Nanobody mutations against a cotton phosphotransfer protein

The target is a histidine-containing phosphotransfer protein from Gossypium, possibly a single domain of it.

Target sequence: MVGRTEHFVQLINTYCLDVESILAQLASSIDLPEVDFSKLAALAAEVTERSSRIGAEHVRLACVDLMQACEQMQKQKYETFLNALFH

Starting nanobody, numbered sequentially along the chain: QVQLQESGGGLVQAGGSLRLSCAASGSISGIIVMGWYRQAPGKQRELVAHSFSDGRTNYADSVKGRFTISRDNAKNTVYLQMNSLKPEDTAVYYCNAIERTAYRILGSYWGQGTQVTVSS

Here is the predicted structure of the unmutated complex.
């Protein structure tokens, strides 16, 4: 029981660190001179996949919206959805 | 407004070491993460390392075990210790900081970059 609890906590901690690093990349990349929306969509898709594996549905849905904003090259929607993920 | 000043770049032989510094100044109370990115000619800017305000760190796979990011909160400075350097580490290294309020990301800030050249 305790060992499975420690494994689950470690999985969540690793997920949080990786996701926070990806979100930081998303936040920083929109301010670059050349915005590569396909790279941004790929980063958002990675968060979506990892969130689905652990059941983080709120994060997954926000990332789906972020990918749509990237496909439409809509910076304002992108920033709005990204801010929701940091909350 | 946040200003970032990088230093410590230069020319070094493969296998050598360098230490980069990035000092943050200005309205710095809202910075939640600082980090290092790099960009080789003709390539996209890529993450090297992040340092979060709570002390956690994250690294790109290509630098794990060779590079160490650290932070001096009293000086609002992050460091990148680069050991076992390879020619493929040659790039302009950029410092980055992300600022947020309680409700939104206010933006990100970039330094002007410092060149690191690793000769074979």

Every structure and outcome here is a computed prediction, with no measured affinity behind it.

1. We begin with S53D+N58Y in the nanobody's CDR2. S53 has no stable target contact, while N58 rests on target L17 and S21 and hydrogen-bonds to the latter. The variant outperforms the start in silico and becomes the current lead. D53 also makes no lasting contact. Y58 gives up the hydrogen bond but reaches target D18, and binder L106 now meets target F86. The broader ring may help, though the two mutations are not separated.

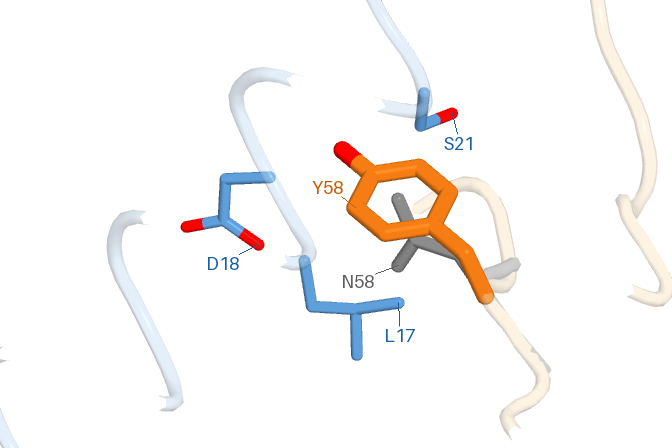
N58Y beside target L17, D18 and S21, with the old side chain gray, the new one orange and target residues blue. Each close-up shows one of several predicted models, with close polar atoms joined by dashes; the discussion ignores those that don't recur across predictions.

2. Next comes H50F+L106I. In CDR2, H50 hydrogen-bonds to target S21 and touches A24; in CDR3, L106 lies against target N83 and F86. The predicted effect is strongly negative, and the lead stands. No reliable bound structure emerges. Phenylalanine cannot supply histidine's hydrogen bond, and isoleucine branches closer to the backbone than leucine, so either could be responsible.

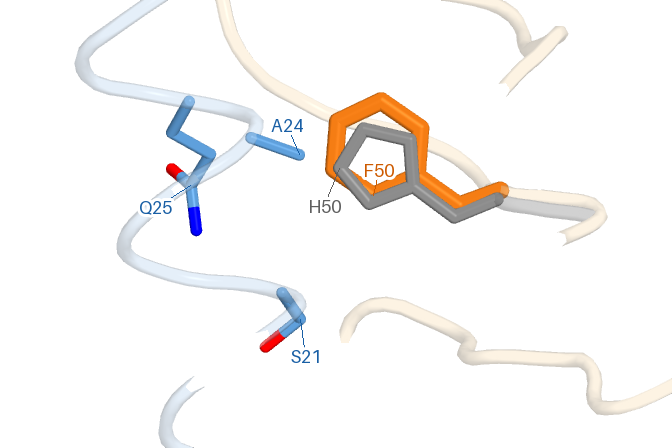
H50F near target S21, A24 and Q25.

3. In R56K+I105N+L106T, the binder residues replaced are R56, which touches target L17 and forms a salt bridge with E20; I105, which grazes target N83; and L106, against N83 and F86. This is predicted to be very harmful and is dropped. The model cannot place the nanobody confidently. Lysine keeps the charge, so the fault may lie in its different geometry or in making two hydrophobic loop positions polar.

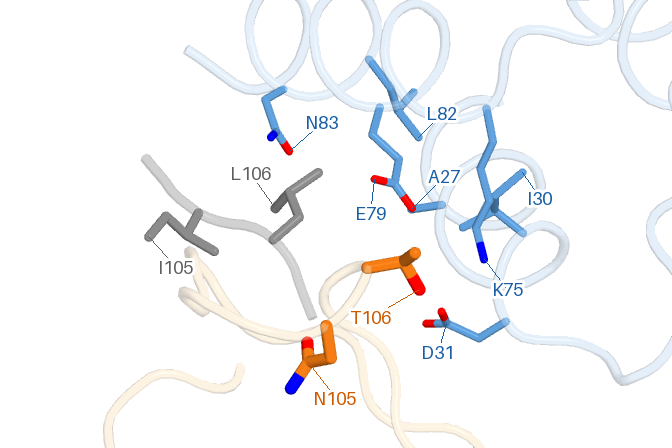
L106T and I105N, overlaid on the earlier design's pose, near target A27, D31, L82 and N83.

4. Now take I32S+Y58V. I32, in CDR1, touches target F86, and Y58 covers target L17, D18 and S21. The variant is predicted to be harmless but no improvement, so the lead stays. S32 loses its contact, and V58 keeps only L17 and S21. In CDR3, L106 leaves target F86, but R100 meets it and I105 reaches target A27 and L82, which may compensate.

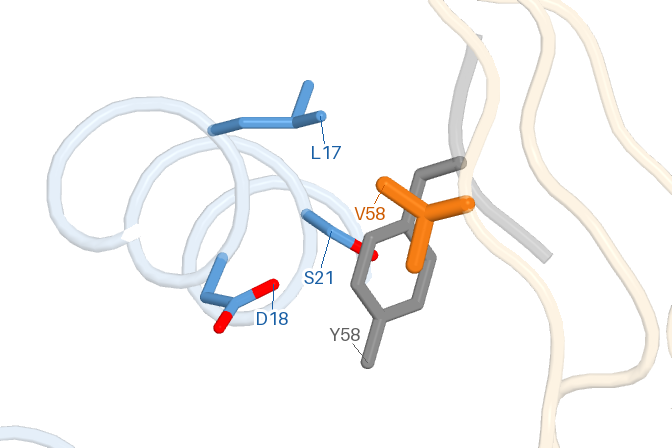
Y58V beside target L17, D18 and S21.

5. Y58N+L106F replaces the tyrosine over target L17, D18 and S21 and the leucine against target N83 and F86. It underperforms the current lead in silico and is set aside. N58 recovers its hydrogen bond to S21 but loses D18. F106 adds target L82 while losing a backbone hydrogen bond to N83, and binder I32 leaves F86. These losses may outweigh the new contacts.

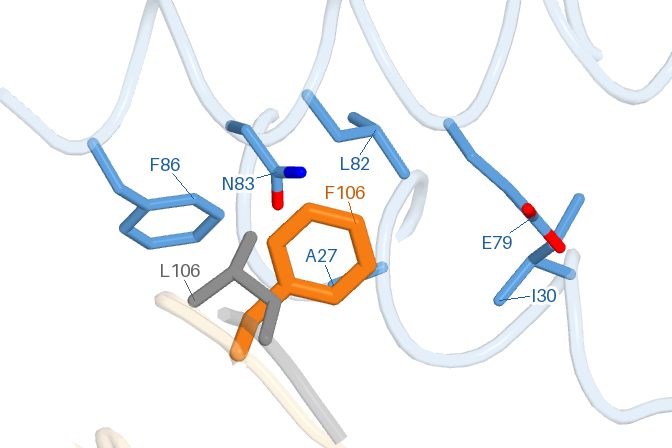
L106F among target A27, L82, N83 and F86.

6. I98V+L106E+S108P falls entirely within CDR3. I98 sits on target A24, L106 meets N83 and F86, and S108 hydrogen-bonds to target D31 through both backbone and side chain. The predicted effect is sharply negative, leaving the lead unchanged. No dependable pose results. Proline has neither a backbone NH nor a hydroxyl to offer D31, and glutamate puts charge beside an aromatic ring; both are plausible causes.

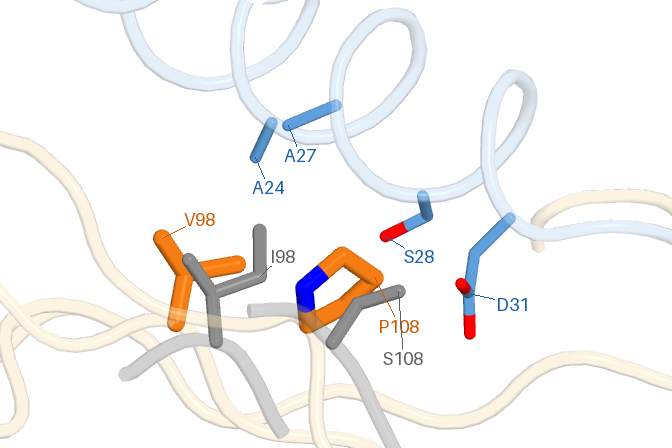
S108P and I98V near target A24, A27, S28 and D31.

7. We turn to Y58W+Y103S+S108T. Y58 lies on target L17, D18 and S21, Y103 in CDR3 has no persistent contact, and S108 bonds to target D31. The combination is predicted to be helpful and becomes the current lead. W58 keeps those partners and adds a hydrogen bond to D18, presumably through its ring NH. T108 still bonds to D31 and, with its extra methyl, fits against target A27 and S28. S103 makes no lasting contact, so the other two look likelier contributors.

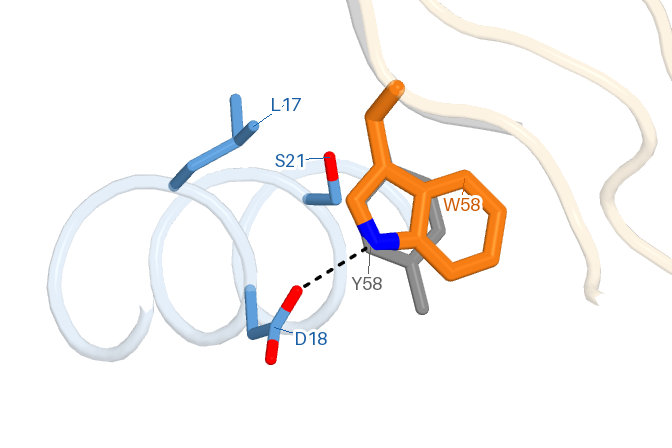
Y58W beside target L17, D18 and S21.

8. I32K+R56I alters the isoleucine on target F86 and the arginine paired with target E20. It underperforms badly in silico and is not kept. The binding pose becomes uncertain. Isoleucine cannot form the salt bridge, and lysine brings charge to a hydrophobic contact. Since position 32 accepted serine in variant 4, the lost bridge is a reasonable suspect.

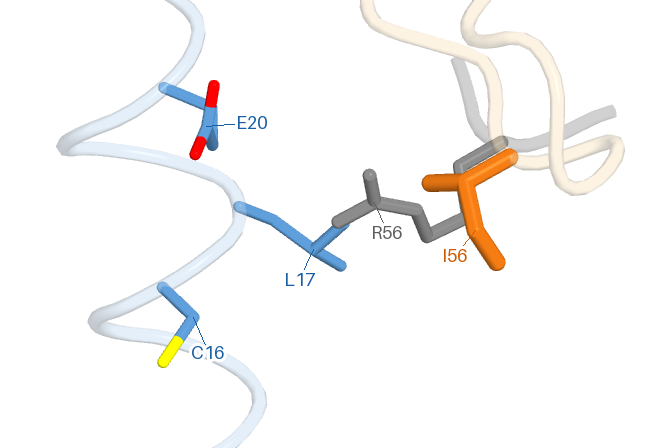
R56I near target C16, L17 and E20.

9. With H50Y+R104S, we change the histidine bonded to target S21 and a CDR3 arginine resting on target H87. The predicted effect is strongly negative, so the lead holds. Y50 touches S21 and A24 without the hydrogen bond, and S104 only brushes target N83 and H87. Binder R100 also loses its hydrogen bond to the backbone of target F86. Weakening both parts of the site may explain the drop.

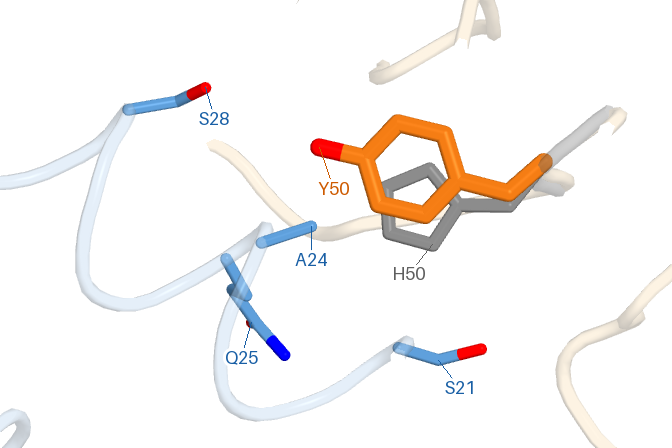
H50Y near target S21, A24, Q25 and S28.

10. Consider F52L+I98M+I105F. F52, in CDR2, spans target L17, E20 and S21; I98 touches target A24; and I105 skims target N83 and H87. The variant is predicted to be very harmful and is discarded. Without a trustworthy pose the cause is unclear, though leucine may cover the helix less well than a flat ring.

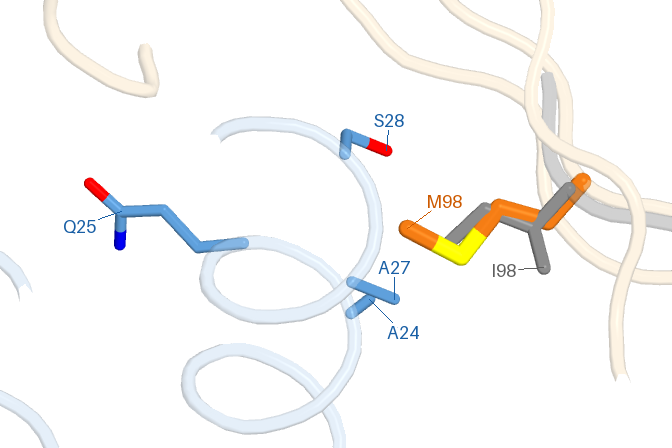
I98M, overlaid on the earlier design's pose, near target A24, Q25, A27 and S28.

11. F52M+R56F+L106F changes the ring over target L17, E20 and S21, the salt bridge to E20, and the leucine on target N83 and F86. In silico it greatly underperforms the current lead, which stays. No convincing complex forms. F106 allowed a pose in variant 5, so suspicion leans toward the CDR2 mutations, which replace both partners of E20.

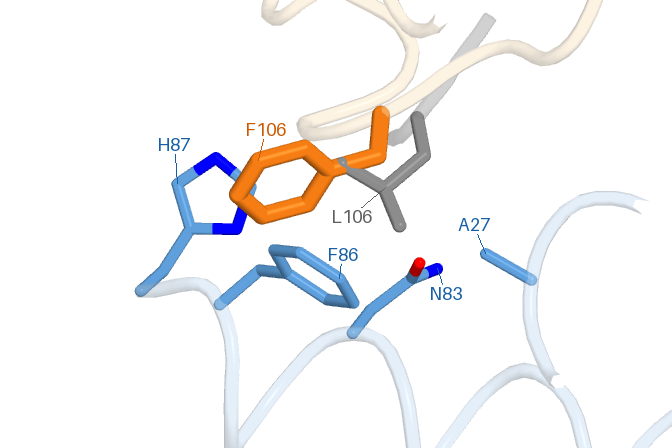
L106F, overlaid on the earlier design's pose, near target A27, N83, F86 and H87.

12. Next is W58Y+T108S. W58 covers target L17, D18 and S21 and bonds to D18; T108 touches target A27 and S28 and bonds to D31. The predicted effect is negative, and we keep the lead. Y58 lacks the D18 hydrogen bond, and S108 retains only its bond to D31. Because S103 remains, this suggests that variant 7 owes its gain to W58, T108 or both.

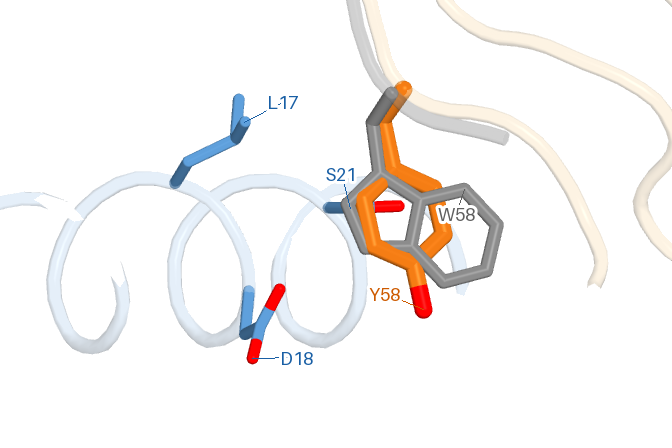
W58Y beside target L17, D18 and S21.

13. In V33T+N96F+L106F, V33 of CDR1 just reaches target A24, N96 of CDR3 hydrogen-bonds to target S28, and L106 meets N83 and F86. The change is predicted to be severely harmful and is rejected. The nanobody finds no credible placement. A bulky ring at 96 would remove the hydrogen bond and might crowd the helix, but that mutation is not tested alone.

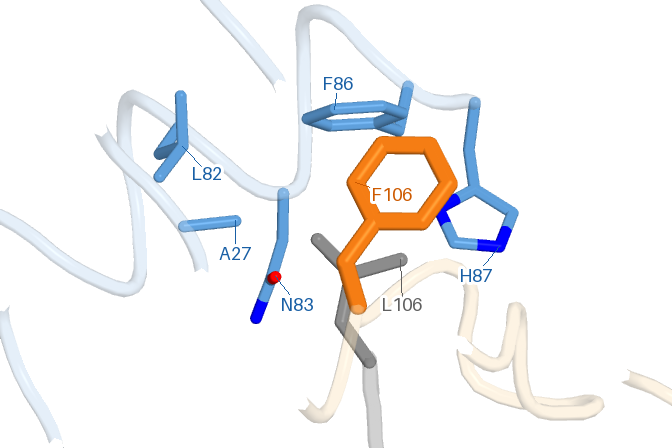
L106F, overlaid on the earlier design's pose, near target A27, L82, N83, F86 and H87.

14. W58Y+T108A revisits the tryptophan bonded to target D18 and the threonine against target A27, S28 and D31. It underperforms in silico, so the lead continues. Y58 keeps its packing without the hydrogen bond, and A108, lacking a hydroxyl, makes only faint contact. Either loss could matter; this variant shares W58Y with variant 12, so threonine's own contribution stays unresolved.

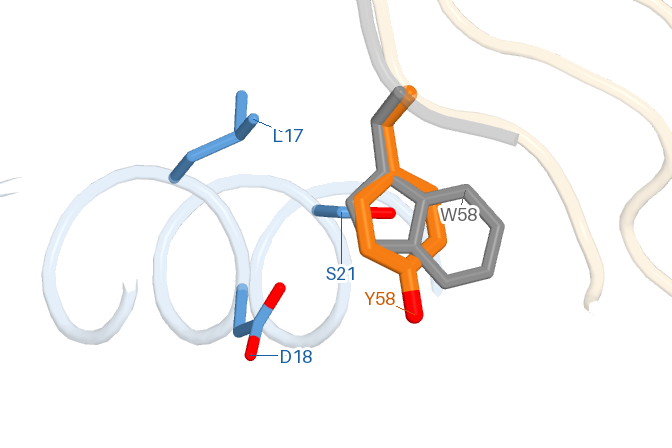
W58Y with target L17, D18 and S21.

15. Now we try I32W+I105L. I32 touches target F86, and I105 lightly contacts target N83 and H87. The predicted effect is positive, and this becomes the current lead. W32 stretches across target E20, A24 and F86, while binder L105 and R100 also settle against F86. Binder R100 and R104 lose packing on target H87, and W58 on D18. Better enclosure of the F86 ring probably outweighs these losses, with neither mutation isolated.

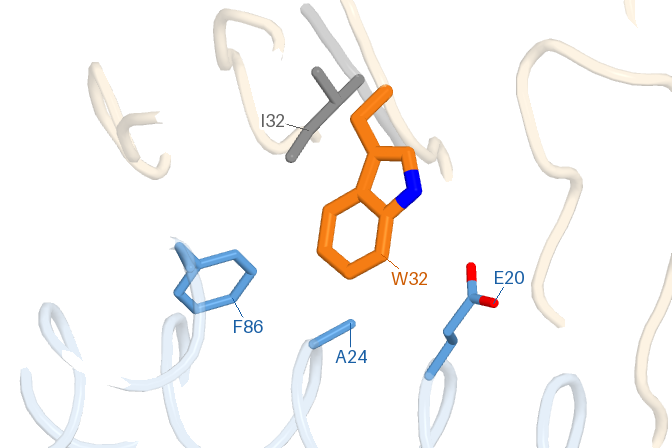
I32W among target E20, A24 and F86.

16. H50N+S103Q replaces the histidine that touches and bonds to target S21, and a serine at the fringe of target F86 and H87. It is predicted to be harmful and is not adopted. N50 only grazes S21 and A24, and Q103 stays peripheral. Asparagine may be too short to do histidine's job.

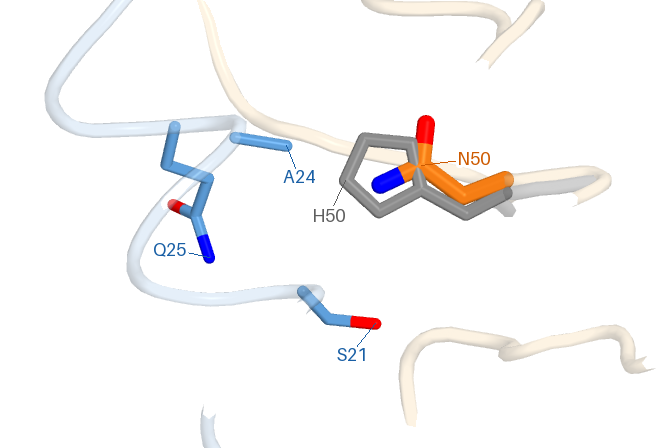
H50N near target S21, A24 and Q25.

The best design overall is variant 15, carrying I32W+S53D+N58W+Y103S+I105L+S108T. It far outperforms the start in silico, with moderate confidence in its predicted interface.

Final sequence: QVQLQESGGGLVQAGGSLRLSCAASGSISGIWVMGWYRQAPGKQRELVAHSFDDGRTWYADSVKGRFTISRDNAKNTVYLQMNSLKPEDTAVYYCNAIERTASRLLGTYWGQGTQVTVSS

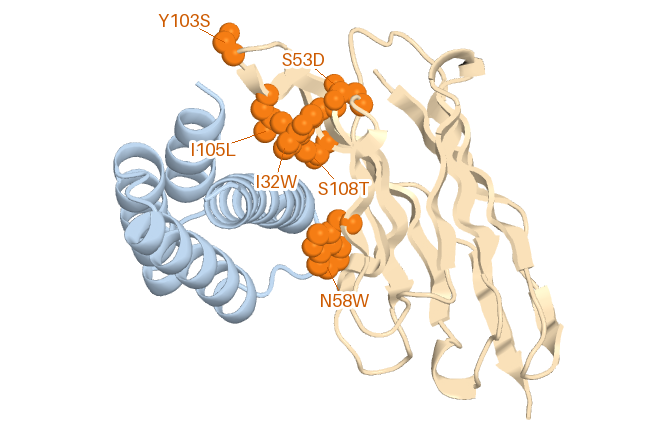
The final complex, with the target pale blue, the nanobody pale orange and side chains that differ from the start as orange spheres.

So what does this target want? Along its helix from L17 to S28, the predictions favor broad aromatic side chains with well-placed polar partners. Binder F52 and W58 cover target L17 and S21, with W58 bonding to D18. Binder R56 pairs with target E20, H50 bonds to S21, I98 rests on A24, and N96 bonds to S28. At binder position 108, the favored design has a small hydroxyl-bearing threonine for target D31.

Around target F86, the predictions favor hydrophobic enclosure by binder W32 and L105, with R100 bonding to its backbone. The unmutated framework completes the site: Y37 and L47 on target Q25, R45 and W110 on target L32, and Q44 bonded to target D36.

The predictions argue against replacing binder H50, F52, R56, N96, I98 or L106, and against proline at 108. Every variant doing so fares worse, but each carries several mutations, so these cautions apply most firmly to the combinations tried.